# Side-chain substitutions in a minibinder against Klebsiella TolB

The target was Klebsiella TolB, a periplasmic protein of the Tol-Pal system, represented by a sequence that may cover only part of it. The site comprised β-strands and neighbouring loops, which a 64-residue minibinder approached with its helix and its own strands. All structures and binding effects described here came from computation rather than measurement.

Target sequence: MAFALSKTGSLNLYVMDLGSGQIRQVTNGRSNNTEPSWFPDSQNLAFTSDQAGRPQVYKVNINGGTPQRITWEGSQNQDADVSADGKTMVMVSSAGGQQHIAKQDLETGGVQVLSSTFFRRNAKSGT

Starting binder sequence: MTEEERRAELAKEVARKVIEELKEEAGDDPEDYEVEFVSRKKGGRYSFTFRLRLGGKTFYLYIN

A model of the two together, with the target as the first chain:
Amino acid sequence: MAFALSKTGSLNLYVMDLGSGQIRQVTNGRSNNTEPSWFPDSQNLAFTSDQAGRPQVYKVNINGGTPQRITWEGSQNQDADVSADGKTMVMVSSAGGQQHIAKQDLETGGVQVLSSTFFRRNAKSGT
Amino acid sequence: MTEEERRAELAKEVARKVIEELKEEAGDDPEDYEVEFVSRKKGGRYSFTFRLRLGGKTFYLYIN
Repeated sequence: MAFALSKTGSLNLYVMDLGSGQIRQVTNGRSNNTEPSWFPDSQNLAFTSDQAGRPQVYKVNINGGTPQRITWEGSQNQDADVSADGKTMVMVSSAGGQQHIAKQDLETGGVQVLSSTFFRRNAKSGT
Repeated sequence: MTEEERRAELAKEVARKVIEELKEEAGDDPEDYEVEFVSRKKGGRYSFTFRLRLGGKTFYLYIN
């Protein structure tokens, strides 16, 4: 089980062994690290980090190492969902103030837009 | 039991273990803590937010 917790003053990622209940910290530092998604190897997480100034998706091994940035297209990328085969991920991607659902090939880095622009005015239930 | 309810129960179990860990690290064992729980569904996935108040500190816990 992976989760984000503000124990260190900012959000960092932790993993819990559900059998033993043991918890360990996976990420550290002052950026906010959220929205973990497992790779199928059960050893790596994709996650959203603002350490580059704007949200981007990073990959980290839960046993140690420095997170590596894996999204480089668009101004922001967040809320990644790694595919069951680990070869692609889908995420919320922003460019020019527009948000889209995008799919990234994790081998090549190629990005494909999957949906048209979401149009959500600051709409109210009362309208 | 729905899938949302099953995932919510797992998330609450995880939150209880997190609270226990935080209590042990603080060295105090406050009898009172407050938990605010919110569930959401995003793109066919459930996410759970807990706001924990413990010993005068506030912690945010996010479980997907």

Initially, the binder's helix lay against target Met1, Phe3, Leu5 and Met16, and its third strand paired with target Ala4 and Ser6. Salt bridges reached target Lys7, Asp79 and Asp81. Each design was made from, and compared with, the running best.

## 1. Lysine 17 to leucine, glutamate 25 to tryptophan

Consider lysine 17 to leucine with glutamate 25 to tryptophan, both in the binder's helix. The pair was predicted to hurt binding. Lys17 had rested on target Met16, and Glu25 had formed a salt bridge with target Lys7. Tryptophan cannot supply that charge, which may have mattered, but the variant had no reliable pose from which to read new contacts. The starting design remained the running best.

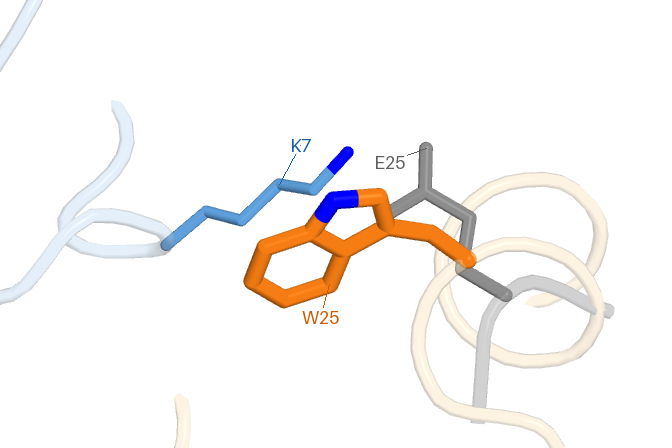
Glutamate 25 to tryptophan near target Lys7, overlaid on the earlier design's pose, with the old side chain gray, the new one orange and target residues blue. These views use one predicted model apiece and draw its polar contacts as dashes; only those that persist from model to model count as bonds in the text.

## 2. Arginine 45 to lysine

When arginine 45 to lysine was introduced into the binder's second strand, predicted affinity held about level. The salt bridge from Arg45 to target Asp81 gave way to simple packing, and binder Tyr62 gained contact with target Ala4. Retaining a positive charge beside the aspartate may have cushioned the change. It was not carried forward.

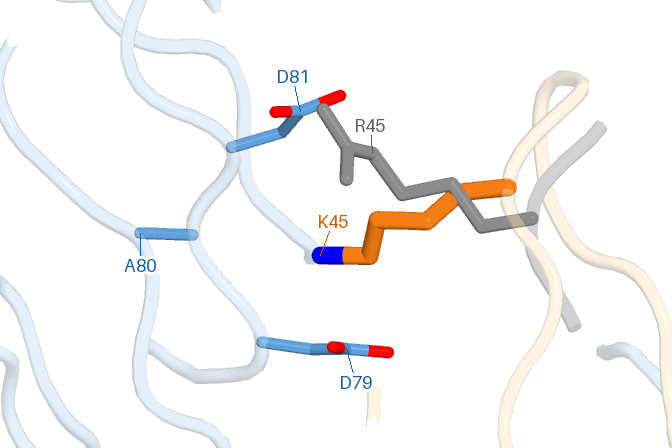
Arginine 45 to lysine beside target Asp79, Ala80 and Asp81.

## 3. Valine 18 to methionine, leucine 61 to tyrosine

The binder was changed by valine 18 to methionine and leucine 61 to tyrosine. What followed for modelled binding was severe impairment. Val18, in the helix, and Leu61, in the third strand, had both packed against target Phe3 and Leu5. Two larger side chains may have crowded this shared hydrophobic patch, although no dependable pose was available to confirm it. Both were discarded.

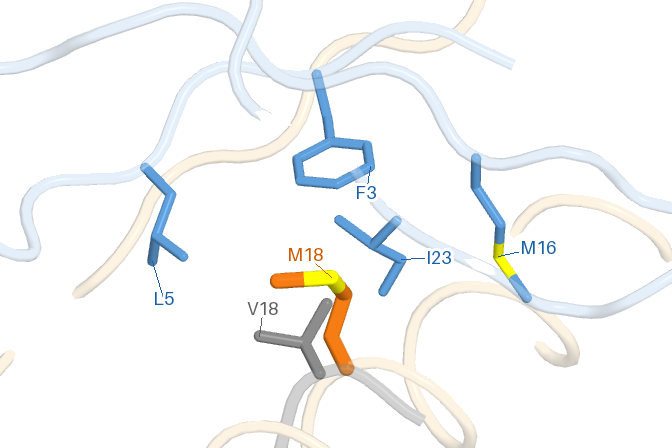
Valine 18 to methionine with target Phe3, Leu5, Met16 and Ile23.

## 4. Glutamate 25 to glutamine, phenylalanine 59 to histidine

Glutamate 25 to glutamine was combined with phenylalanine 59 to histidine, and together they were predicted to weaken binding. Both original residues had engaged target Lys7, Glu25 through charge and the third strand's Phe59 through packing. Neutralizing one and making the other more polar plausibly loosened that hold, but the variant could not be placed with confidence. Neither was kept.

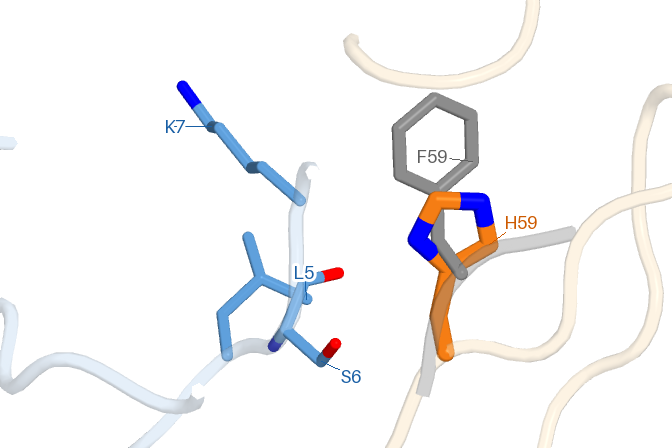
Phenylalanine 59 to histidine near target Leu5, Ser6 and Lys7.

## 5. Glycine 43 to arginine, tyrosine 60 to aspartate

With glycine 43 to arginine and tyrosine 60 to aspartate in the binder, predicted affinity rose. Gly43, in a loop, had made no consistent target contact, whereas Arg43 packed against target Asp79, formed a salt bridge with it and hydrogen-bonded to its backbone. In the third strand, Asp60 lost the tyrosine's packing on target Ser6 but preserved the backbone hydrogen bonds. The new charge pair was a plausible source of the gain, though it was not tested alone. This design became the running best.

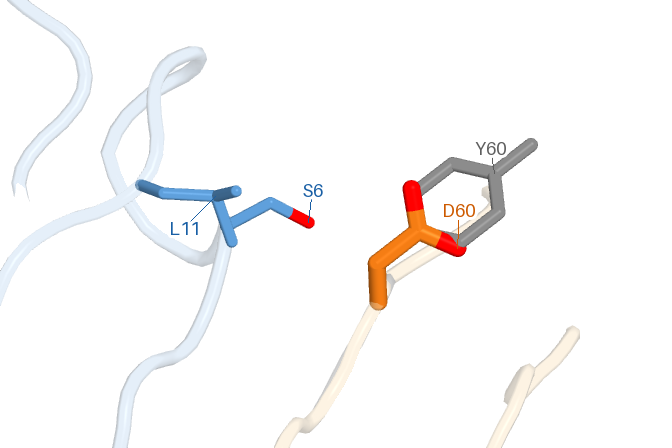
Tyrosine 60 to aspartate beside target Ser6 and Leu11.

## 6. Tyrosine 62 to isoleucine, asparagine 64 to glutamine

Tyrosine 62 to isoleucine and asparagine 64 to glutamine altered the binder's C-terminal end. The result for modelled binding was essentially no net effect. Like the tyrosine, Ile62 paired with the backbone of target Ala4 and packed on target Leu11. Asn64 had only grazed the target, while the longer Gln64 lay against target Glu35 and hydrogen-bonded to its backbone, without evident benefit. The pair was set aside.

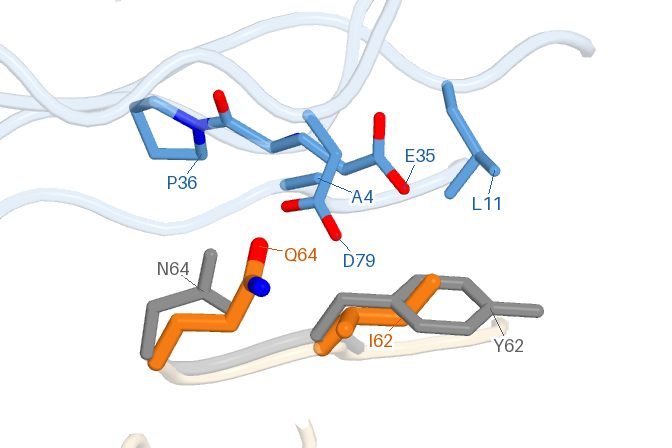
Tyrosine 62 to isoleucine and asparagine 64 to glutamine with target Ala4, Leu11, Glu35, Pro36 and Asp79.

## 7. Alanine 8 to glutamate, valine 38 to serine, tyrosine 62 to isoleucine

This design joined alanine 8 to glutamate, valine 38 to serine and tyrosine 62 to isoleucine. The combination was predicted to help binding. Binder positions 8, in the helix, and 38, in the first strand, lacked steady target contacts before and after, and Ile62 again preserved the interactions with target Ala4 and Leu11. The contacts therefore did not explain the gain. All three substitutions entered the running best.

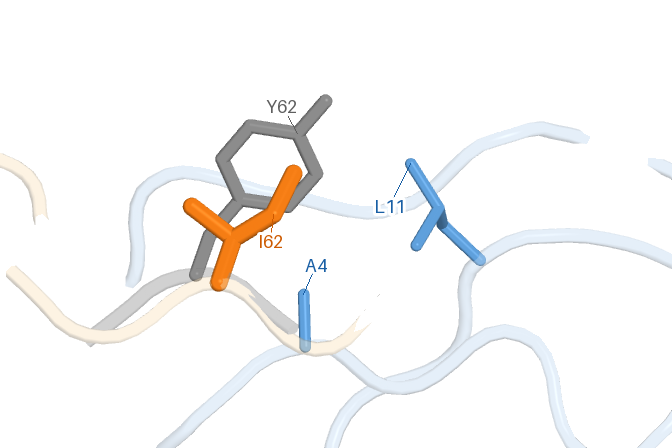
Tyrosine 62 to isoleucine beside target Ala4 and Leu11.

## 8. Lysine 42 to methionine, phenylalanine 59 to arginine, isoleucine 63 to leucine

When the binder's strands received lysine 42 to methionine, phenylalanine 59 to arginine and isoleucine 63 to leucine, predicted affinity fell sharply. Lys42 had by now only brushed target Glu35 and Asp79, and Met42 made no stable contact. Leu63 packed more fully on target Met1 and Phe3 than Ile63 had. Arg59, however, scarcely reached target Ser6 and Lys7, losing the phenylalanine's packing and putting a positive charge near the lysine. That was a likely contributor, and none was retained.

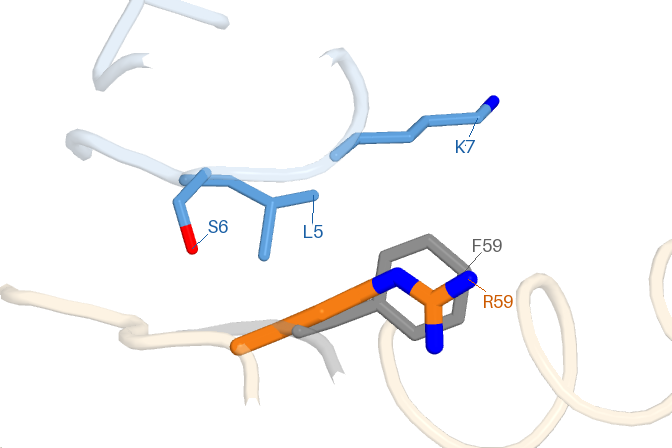
Phenylalanine 59 to arginine near target Leu5, Ser6 and Lys7.

## 9. Lysine 17 to asparagine

The binder's helix was changed by lysine 17 to asparagine. Modelled binding showed little net change. Asn17 still rested on target Met16, although binder Glu21 lost its contact with target Ile23. Neither the lysine's charge nor its length appeared essential here. The running best stood.

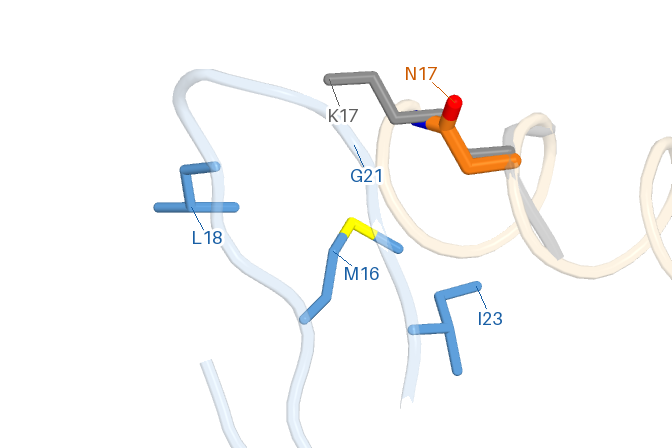
Lysine 17 to asparagine with target Met16, Leu18, Gly21 and Ile23.

## 10. Valine 14 to isoleucine, phenylalanine 59 to asparagine

Consider valine 14 to isoleucine with phenylalanine 59 to asparagine. They were predicted to hurt binding. In the helix, Ile14 kept the valine's contacts with target Met1, Phe3 and Met16. Asn59 touched target Lys7 and hydrogen-bonded to its backbone, while binder Glu21 lost contact with target Ile23. A small amide may have been a poor replacement for a ring against the lysine's hydrocarbon stem. The pair was dropped.

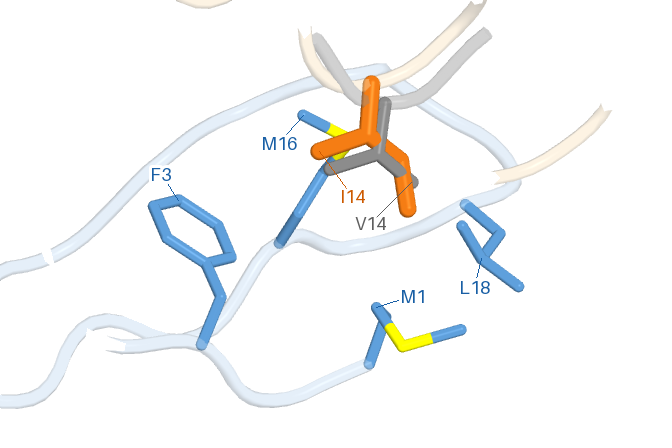
Valine 14 to isoleucine with target Met1, Phe3, Met16 and Leu18.

## 11. Arginine 43 to threonine

When arginine 43 to threonine was placed in the binder's loop, predicted affinity was roughly maintained. The salt bridge to target Asp79 became a hydrogen bond, Thr43 packed on target Val92, and binder Arg45 gained a hydrogen bond to the backbone of target Pro36. These contacts may have offset the lost charge pair. Arg43 was retained.

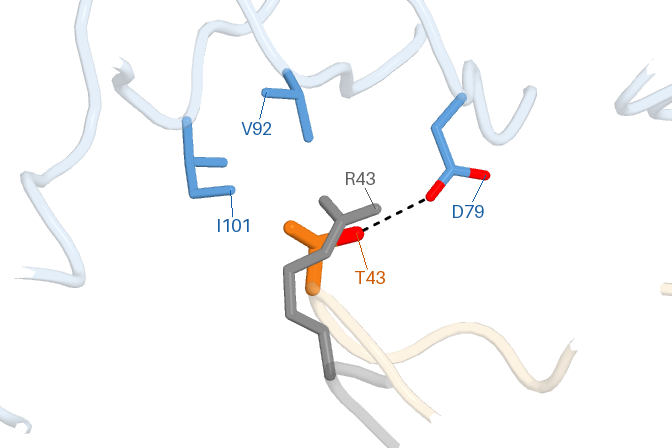
Arginine 43 to threonine near target Asp79, Val92 and Ile101.

## 12. Valine 14 to threonine, glutamate 25 to aspartate

The helix was modified by valine 14 to threonine and glutamate 25 to aspartate, with no appreciable net effect on modelled binding. Thr14 lost target Met1 but stayed against Phe3 and Met16. Asp25 preserved the salt bridge to target Lys7, and binder Arg43 gained packing on target Ile101. Keeping a branched shape at 14 and a negative charge at 25 apparently sufficed. Neither substitution was adopted.

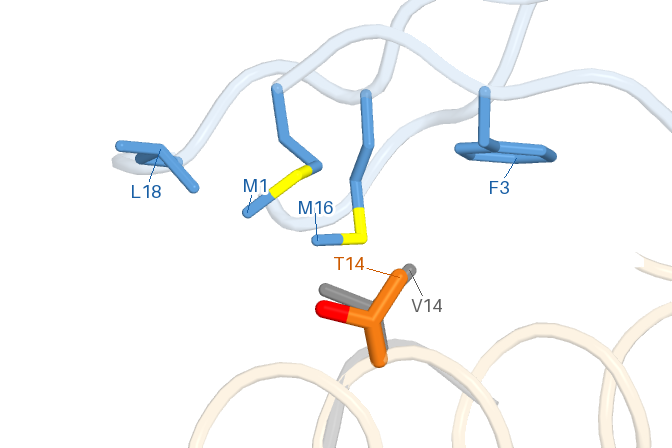
Valine 14 to threonine with target Met1, Phe3, Met16 and Leu18.

## 13. Glutamate 21 to tyrosine

This design carried glutamate 21 to tyrosine in the helix. It was predicted to strengthen binding. Glu21 had touched only target Ile23, whereas Tyr21 packed against target Leu5, Lys7, Tyr14 and Ile23. Binder Leu22 also gained packing on target Leu5, as did binder Glu25 on target Lys7. The broad ring probably covered a largely nonpolar surface that the carboxylate had suited poorly. This became the running best.

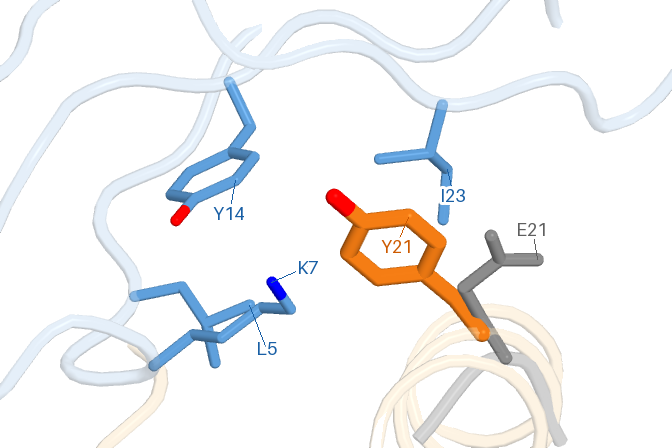
Glutamate 21 to tyrosine with target Leu5, Lys7, Tyr14 and Ile23.

## 14. Valine 14 to leucine, arginine 45 to lysine

With valine 14 to leucine and arginine 45 to lysine in the binder, predicted affinity held. Leu14 kept contact with target Met1, Phe3 and Met16, but binder Leu10 lost Met1. Arg45 had formed a salt bridge and a hydrogen bond with target Asp79 while packing on Asp81. Lys45 bridged both aspartates but lacked that hydrogen bond to the Asp79 backbone. Gains and losses may have cancelled, and the running best was unchanged.

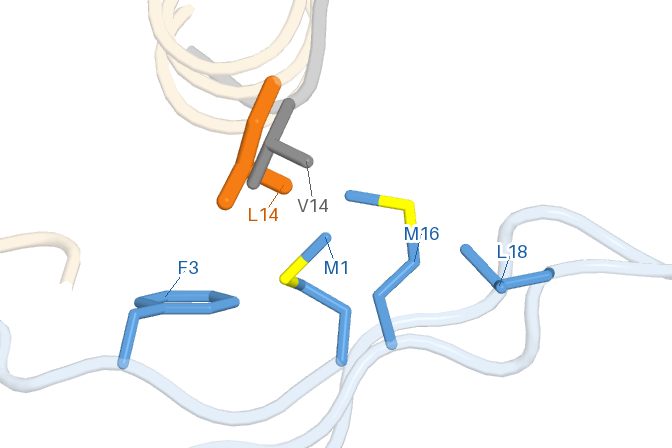
Valine 14 to leucine with target Met1, Phe3, Met16 and Leu18.

## 15. Phenylalanine 59 to glutamine, asparagine 64 to serine

The binder was changed by phenylalanine 59 to glutamine and asparagine 64 to serine. What followed for modelled binding was impairment. Gln59 stayed against target Lys7 and hydrogen-bonded to its backbone, while Ser64 lost the asparagine's marginal contacts with target Glu35 and Pro36. Binder Arg45 gained a salt bridge to target Asp81, but binder Val14 lost target Phe3. Again, added polar contacts seemed not to compensate for the missing ring. Neither change was kept.

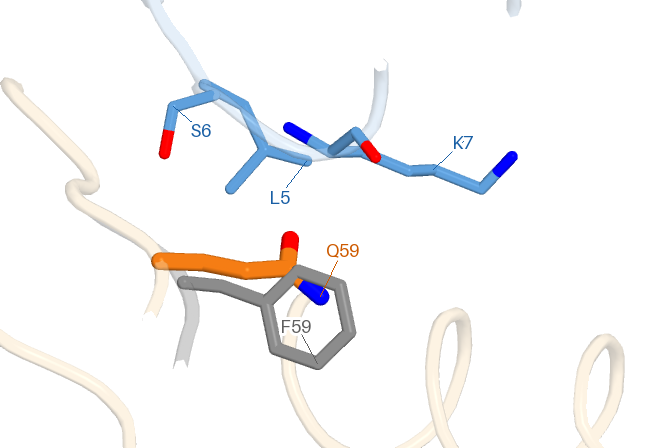
Phenylalanine 59 to glutamine near target Leu5, Ser6 and Lys7.

## 16. Arginine 45 to lysine, leucine 52 to isoleucine

Arginine 45 to lysine was paired with leucine 52 to isoleucine, both in the second strand. They were predicted to help binding. Lys45 kept the arginine's hydrogen bond to the backbone of target Asp79, and it packed against and formed salt bridges with both Asp79 and Asp81. Position 52 had no steady target contact with either side chain. Fuller engagement of the aspartates may have helped, but lysine had brought no gain in designs 2 and 14, so it could not be credited alone. Both joined the running best.

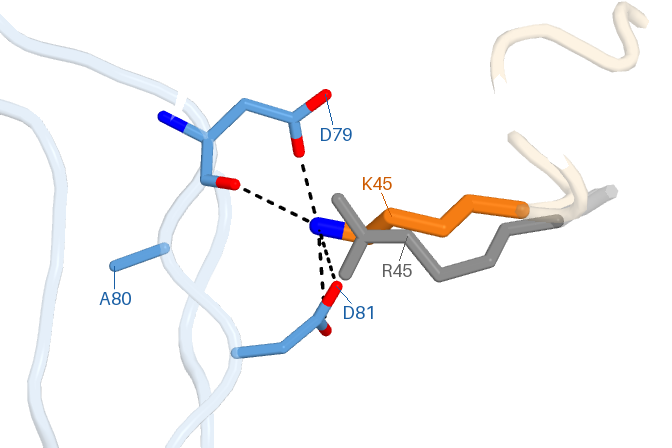
Arginine 45 to lysine beside target Asp79, Ala80 and Asp81.

## 17. Tyrosine 21 to leucine, isoleucine 62 to valine

When tyrosine 21 to leucine and isoleucine 62 to valine were introduced, predicted affinity fell. Leu21 kept target Lys7 and Ile23 but no longer reached Leu5 or Tyr14. Val62 retained its backbone pairing with target Ala4 but lost Leu11. Both smaller side chains gave up packing, which probably accounted for the decline. Both were discarded.

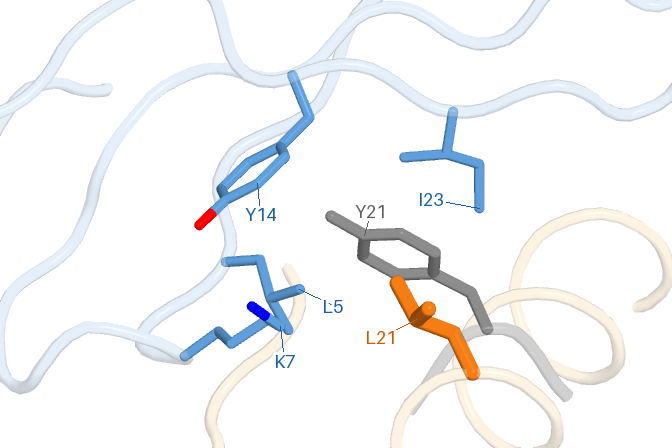
Tyrosine 21 to leucine with target Leu5, Lys7, Tyr14 and Ile23.

## 18. Tyrosine 33 to lysine, serine 47 to valine

The binder was changed by tyrosine 33 to lysine, in a loop, and serine 47 to valine, in the second strand. Modelled binding stayed about the same. Neither position contacted the target consistently before or after, in keeping with that result. The pair was not adopted.

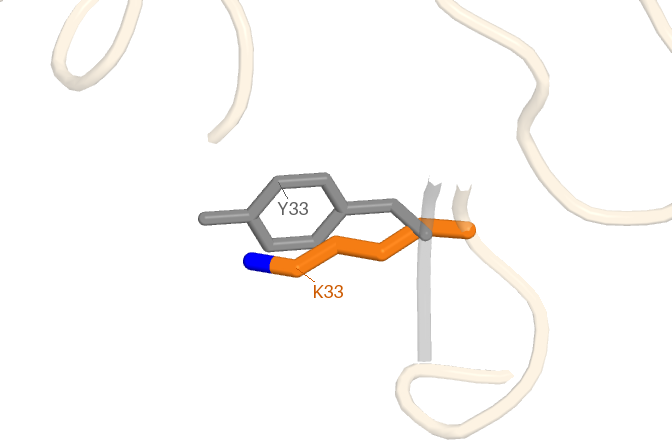
Tyrosine 33 to lysine, with no target residue close enough to be drawn.

## The overall best design

Design 16 was the best overall, with a confidently modelled interface and predicted binding far better than that of the start. Its substituted residues were Glu8, Tyr21, Ser38, Arg43, Lys45, Ile52, Asp60 and Ile62.

Final binder sequence: MTEEERREELAKEVARKVIEYLKEEAGDDPEDYEVEFSSRKKRGKYSFTFRIRLGGKTFDLIIN

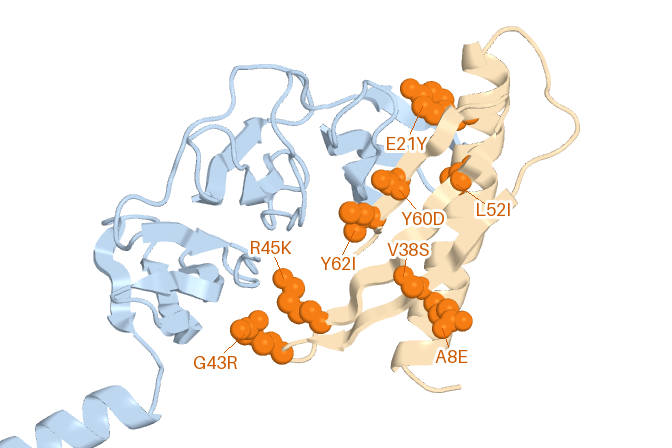
The final complex, with the target pale blue, the binder pale orange and side chains that differ from the start as orange spheres.

## What the predictions favored at this site

The predictions favored nonpolar cover of target Met1, Phe3, Leu5 and Met16 by binder Leu10, Val14, Val18, Leu22 and Leu61. Position 14 accepted threonine or leucine and position 17 asparagine, whereas enlarging 18 and 61 together was strongly disfavored. The clearest single gain was tyrosine at 21, spanning target Leu5, Lys7, Tyr14 and Ile23.

Around target Lys7, the preferred binder residues were an acid at 25 and phenylalanine at 59. Every design that removed either fared worse, although each carried other substitutions. The backbones of binder 60 and 62 paired with target Ser6 and Ala4, and position 62 appeared to need a side chain long enough to reach target Leu11.

Target Asp79 and Asp81 suited a positive residue at binder 45, finally lysine. Binder Arg43 ended up against target Val92 and Ile101, and threonine had served about as well there. Overall, the predictions argued against crowding the hydrophobic patch, shrinking positions 21 and 62 together, and trading the ring at 59 for a polar or positive side chain.